# Shaping a nanobody against a RelE/ParE family toxin

The starting design was a 124-residue nanobody set against the strands and neighbouring loops of its target, a type II toxin-antitoxin system RelE/ParE family toxin from Brevundimonas. All structures and outcomes here were predicted by a model, and none was measured.

Target sequence: MRIRLSPDAIQDRRRVIAFLQNVNPNAARRASQTIIGAIAQLAQTPLMGIDLDGLRHLYIRFGDSGYVVQYRVDADTVFVARIFHAREER

Starting nanobody: QVQLVESGGGLVQPGGSLRLSCAASGFTLSSYFMGWFRQDPGKEREFVAALFAGSSLTAYADSVKGRFTISRDNAKNTLYLQMNNPKPEDTAVYYCARPRSFIGGPLPELYGYWGQGTQVTVSS

Folding the sequences together gives this model.
Amino acid sequence: MRIRLSPDAIQDRRRVIAFLQNVNPNAARRASQTIIGAIAQLAQTPLMGIDLDGLRHLYIRFGDSGYVVQYRVDADTVFVARIFHAREER
Amino acid sequence: QVQLVESGGGLVQPGGSLRLSCAASGFTLSSYFMGWFRQDPGKEREFVAALFAGSSLTAYADSVKGRFTISRDNAKNTLYLQMNNPKPEDTAVYYCARPRSFIGGPLPELYGYWGQGTQVTVSS
Repeated sequence: MRIRLSPDAIQDRRRVIAFLQNVNPNAARRASQTIIGAIAQLAQTPLMGIDLDGLRHLYIRFGDSGYVVQYRVDADTVFVARIFHAREER
Repeated sequence: QVQLVESGGGLVQPGGSLRLSCAASGFTLSSYFMGWFRQDPGKEREFVAALFAGSSLTAYADSVKGRFTISRDNAKNTLYLQMNNPKPEDTAVYYCARPRSFIGGPLPELYGYWGQGTQVTVSS
């Protein structure tokens, strides 16, 4: 499967990492690597996220909380629509 | 050591209700994505419900949506599954589970910690 991020998802990833960068740069680097690695796993296991009304949600634990990647699977492509911190509930 | 202990299973009549409990030890339950699964003999475990860490976001299998409710009590470190209007096809062994790694989802292969299971039997 191919992986593509929407313009919104690219900006979302920057936003959630930037928040952590201000308080803990080493944690921000680890969070970025964790998110990138989890999204990459969707290429082999595209149904790994939970289907919520046709949009899949991949939960990624980090620290005492985590991130949610909203994506869909189209033919041979995983399309990442949005990325949120788990407390944003999007 | 991570441990999960299910309880509250038993015989229930269609249209009744039953609440399953999953007591967690060795970790803070609210910090983890948690799932409920069920299994018929000879079949693979089937996703039932999930509760996301750090939020109130929940997800349900279509077969139980609107009838089952997942919740947690952080003070008791306990996960619950409220089963309303159970049907004979809900008869199964029910398991609570925690992911083996940092990814949570509906696939049983994502989970590395399972309880012993509790039998729910819905009379036909």

Numbering runs sequentially along each chain, with no antibody scheme. In CDR3, F102 and G104 formed backbone hydrogen bonds with target R61 and Y59, while I103 and L110 lay against target M48. In CDR1, S31 and Y32 met target R61, and F33 covered target I50 and Y59. F52 in CDR2 rested on the target's strands, and framework F47 also touched target I50.

## 1. F52Y

For this binder, F52Y was predicted to help binding. The CDR2 phenylalanine had rested on target H57, Y59 and V68. Tyrosine kept the latter two contacts and hydrogen-bonded to H57, suggesting that a hydroxyl suited this patch's polar edge.

Elsewhere, binder S31 and G54 gained hydrogen bonds to target D64 and R87, though binder A53 and A59 lost some packing and binder D62 approached the like-charged target D53. This mutant became the current lead.

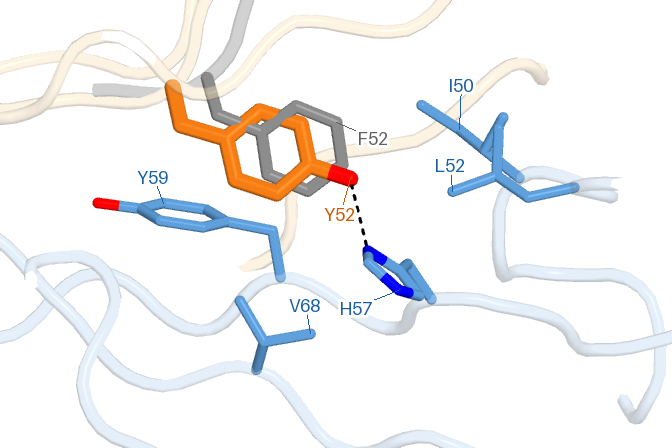
F52Y near target H57, Y59 and V68, with the old side chain gray, the new one orange and target residues blue. Dashes in these pictures mark polar contacts in a single prediction; the text follows the consensus of the predictions, so the two can differ.

## 2. E109S

The short version for E109S: likely no change in predicted binding. Neither glutamate nor serine made lasting contact with the target from this CDR3 position, so removing the charge probably cost the interface little. The swap was not kept.

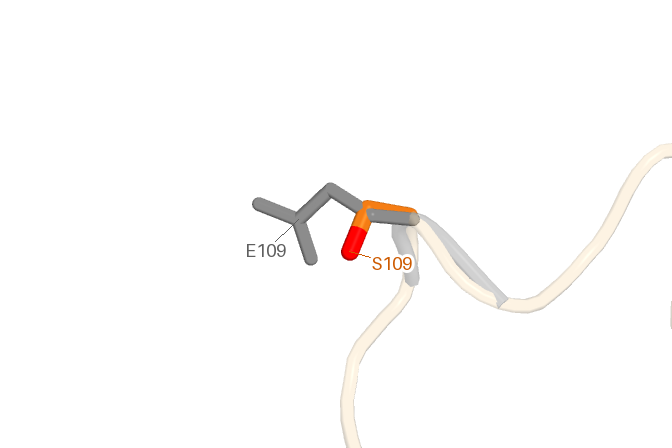
E109S, with no target residue close enough to draw.

## 3. S55V

Note that S55V was expected to weaken the complex greatly. The CDR2 serine had only grazed target A86 and R87, yet the mutant could not be placed reliably and was dropped. Such light contacts did not explain the loss.

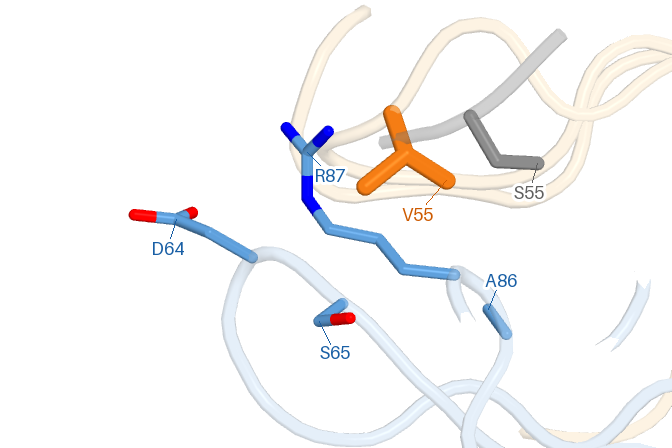
S55V near target D64, S65, A86 and R87.

## 4. G54F

In the predictions, G54F appeared to compromise binding. The CDR2 glycine's backbone had hydrogen-bonded to target R87. Phenylalanine instead leaned on target D64, S65 and R87, and binder S31 lost its bond to target D64. A greasy ring among polar residues was probably poor compensation for those bonds, and the current lead stayed.

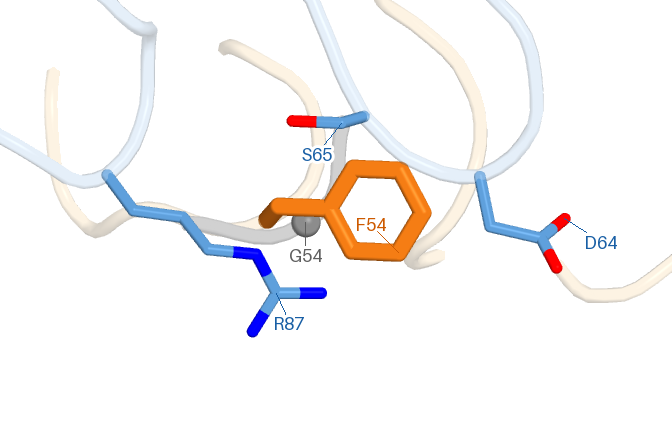
G54F beside target D64, S65 and R87.

## 5. L107P

What L107P did, basically, was sharply reduce predicted binding. The CDR3 leucine had lain against target M48, and with proline no dependable arrangement emerged. Proline shortens the hydrophobic reach and restricts the backbone, either of which could have upset the loop. Leucine stayed.

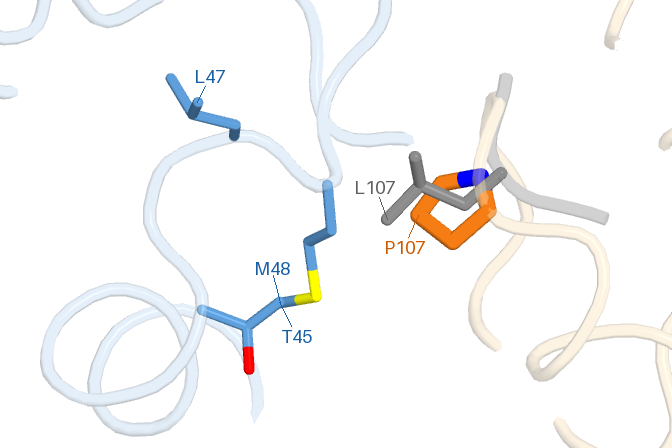
L107P with target T45, L47 and M48.

## 6. Y32D

Incorporating Y32D was predicted to reduce affinity severely. The CDR1 ring had rested against target R61. Aspartate might in principle pair with arginine, but this mutant had no convincing bound structure and was discarded. A short carboxylate apparently could not replace the broad aromatic surface.

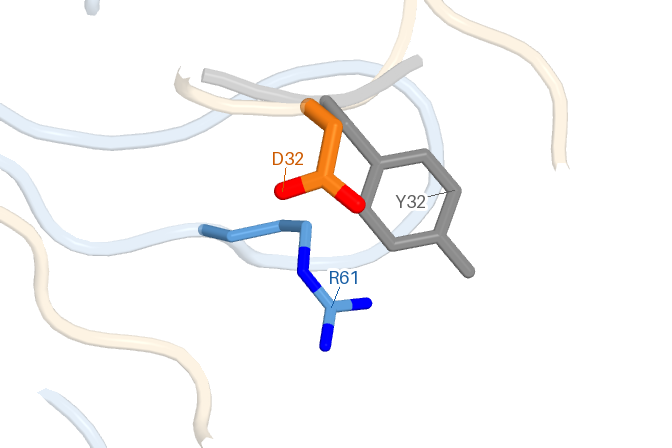
Y32D beside target R61.

## 7. F33R

For this binder, F33R badly hindered predicted binding. The CDR1 phenylalanine had covered target I50 and Y59, whereas the mutant's placement was uncertain. Burying a charge against that largely nonpolar surface was probably costly. The current lead was unchanged.

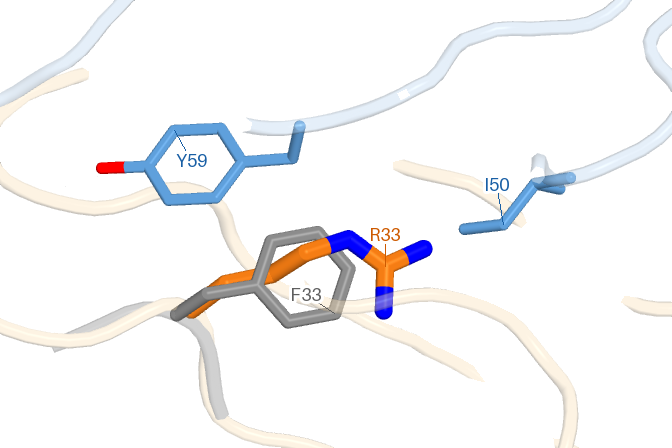
F33R laid onto the earlier design's pose, with target I50 and Y59.

## 8. L57M

The short version for L57M: modelled binding likely stayed the same. In CDR2, leucine had touched target A86, and methionine touched target F84 instead. One hydrophobic contact seemed to substitute for another, and the swap was not carried forward.

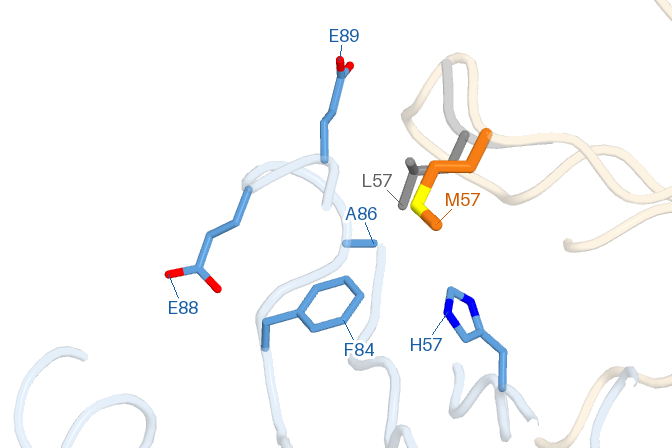
L57M near target H57, F84 and A86.

## 9. G105A

Note that G105A was expected to make the complex much weaker. This CDR3 glycine had just brushed target M48 and I50, and alanine left no trustworthy fit. The loop may have needed backbone angles that favor glycine, or lacked room for a methyl group. Glycine was retained.

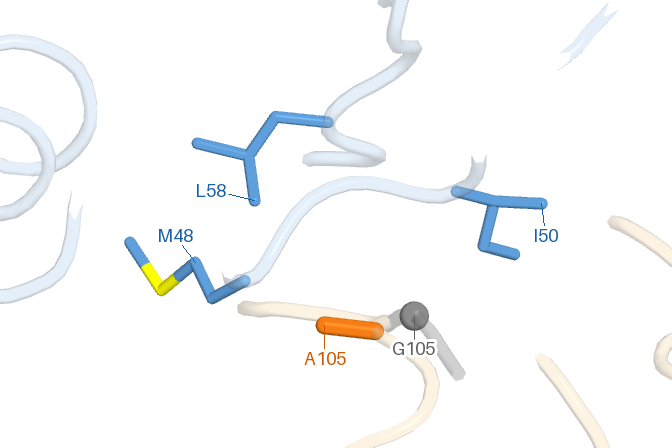
G105A with target M48, I50 and L58.

## 10. F102D

As modelled, F102D appeared to be neutral. The CDR3 ring had contacted target T34, I60 and R61. Aspartate kept the packing and backbone bond with R61 and added a salt bridge to it, while binder I103 picked up target I60. These gains plausibly offset the lost ring contacts, but the swap was not adopted.

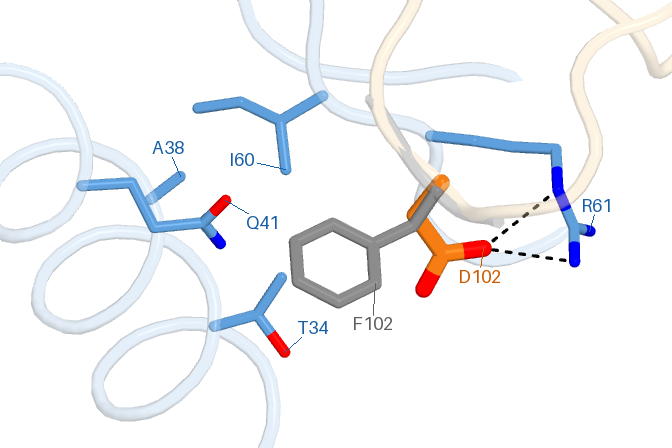
F102D near target T34, I60 and R61.

## 11. I103D

Basically, I103D cut predicted binding drastically. The CDR3 isoleucine had nestled against target A38 and M48, and the mutant found no reliable position. Unlike its neighbour at 102, this aspartate probably faced nonpolar surroundings with nothing to repay its loss of water. It was set aside.

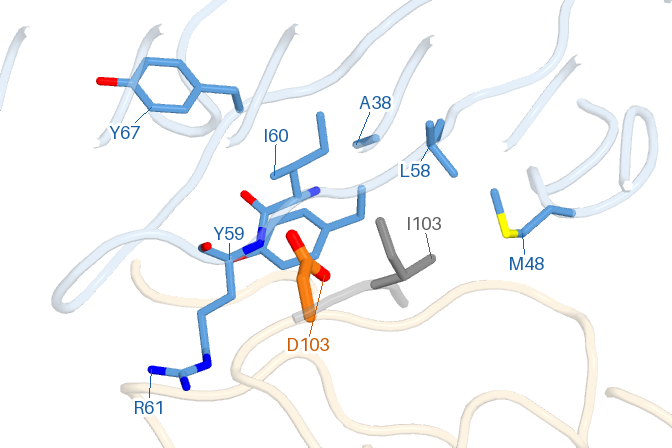
I103D laid onto the earlier design's pose, with target A38, M48, L58 and I60.

## 12. P106S

Incorporating P106S was predicted to boost affinity greatly. The CDR3 proline had sat against target G49 and I50. Serine kept the I50 contact, made a backbone-to-backbone hydrogen bond with target M48, and also bonded to the G49 backbone.

Proline lacks both an amide hydrogen and a hydroxyl, so serine probably satisfied backbone groups that proline could not. Binder L107 also reached target L47, although binder S31 lost its bond to target D64. This mutant became the current lead, carrying F52Y with it.

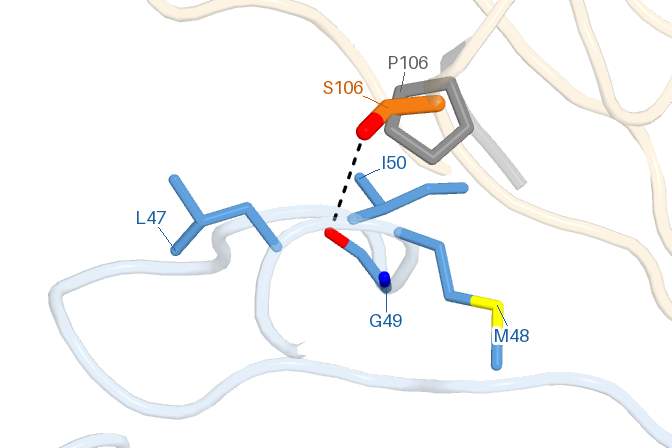
P106S alongside target L47, M48, G49 and I50.

## 13. S106D

For this binder, S106D was computed to hinder binding. Aspartate preserved the backbone bond to target M48 and the contact with target I50, but exchanged the bond to target G49 for a salt bridge with target R56. Binder F102 also reached target A38. Serine's hydrogen bond seemed worth more than these additions, and serine stayed.

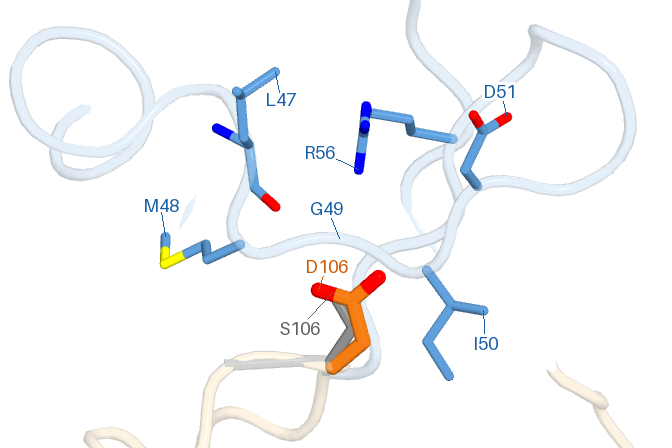
S106D with target M48, G49, I50 and R56.

## 14. S56G

The short version for S56G: likely no difference in computed binding. Neither residue engaged the target consistently from this CDR2 position, which probably explained the tolerance. The current lead stood.

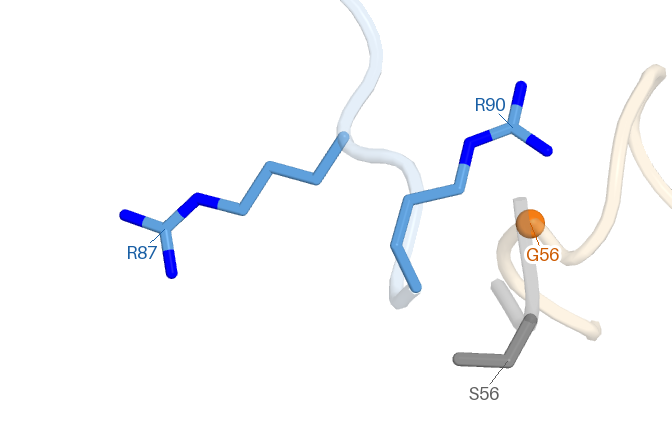
S56G near target R87 and R90.

## 15. I103D

Note that I103D, now alongside P106S, was expected to weaken the complex severely. Isoleucine had been touching target A38, M48 and L58, and aspartate again left the placement unresolved. The added hydrogen bonds nearby apparently could not make up for a charge in this hydrophobic patch, and the swap was dropped.

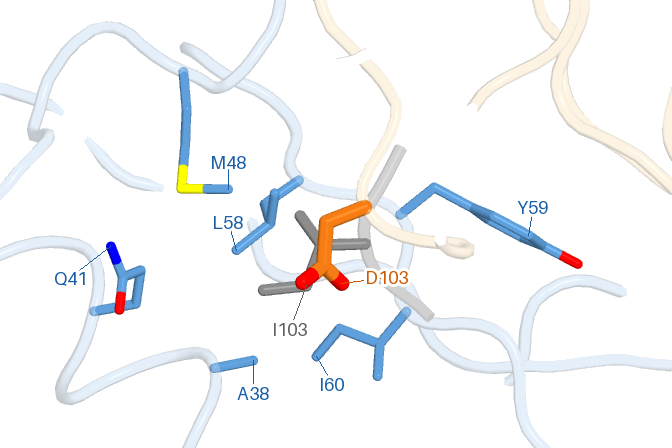
I103D among target A38, M48 and L58.

## 16. L110F

In the model, L110F appeared to compromise binding heavily. The CDR3 leucine had touched target M48, and phenylalanine kept that contact while adding target T45. The contacts alone did not explain the loss, though the larger, rigid ring may have fitted poorly. Leucine was kept.

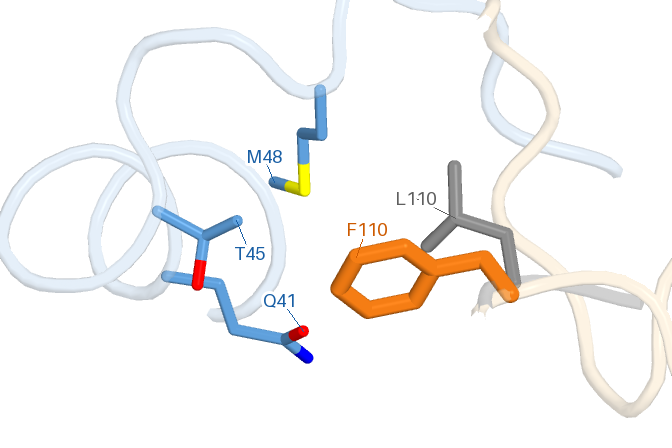
L110F beside target Q41, T45 and M48.

## 17. F102Y

What F102Y did, basically, was boost predicted binding. Tyrosine preserved the ring's contacts with target T34 and I60 and the backbone bond to target R61. It also lay against A38 and hydrogen-bonded to Q41 on the target's helix. Whereas aspartate here had traded contacts, tyrosine seemed to gain by adding a polar bond while keeping the ring. This mutant became the current lead.

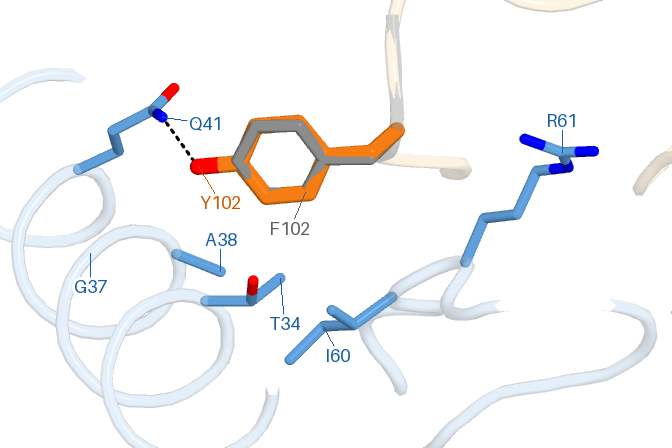
F102Y with target T34, A38, Q41, I60 and R61.

## The final design and what the target wants

The best design combined F52Y, P106S and F102Y, and was predicted to bind far better than the start.

Final nanobody: QVQLVESGGGLVQPGGSLRLSCAASGFTLSSYFMGWFRQDPGKEREFVAALYAGSSLTAYADSVKGRFTISRDNAKNTLYLQMNNPKPEDTAVYYCARPRSYIGGSLPELYGYWGQGTQVTVSS

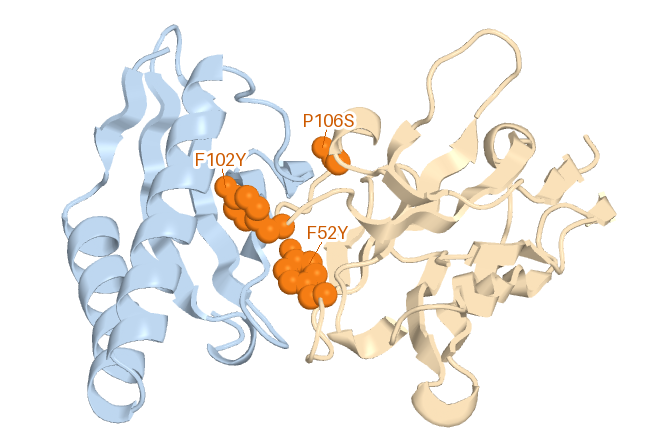
The final complex, with the target pale blue, the binder pale orange and the side chains changed by F52Y, F102Y and P106S as orange spheres.

The predictions favored a CDR3 whose positions 102, 104 and 106 paired with the backbone of target R61, Y59 and M48. Serine suited 106 best of the residues tried, and binder I103, L107 and L110 supplied aliphatic side chains around target M48.

They also favored aromatic rings at binder 32, against target R61, and at 33, against target Y59. Tyrosine beat phenylalanine at binder 52 and 102, although the bond from Y52 to target H57 was absent from the final model.

The predictions argued against charge at binder 32, 33 or 103, proline at 107, and extra bulk at 54, 55, 105 or 110. The swaps tried at 56, 57 and 109 made little difference. New salt bridges brought no net gain, whereas every favored swap introduced a hydroxyl while preserving much of the existing packing.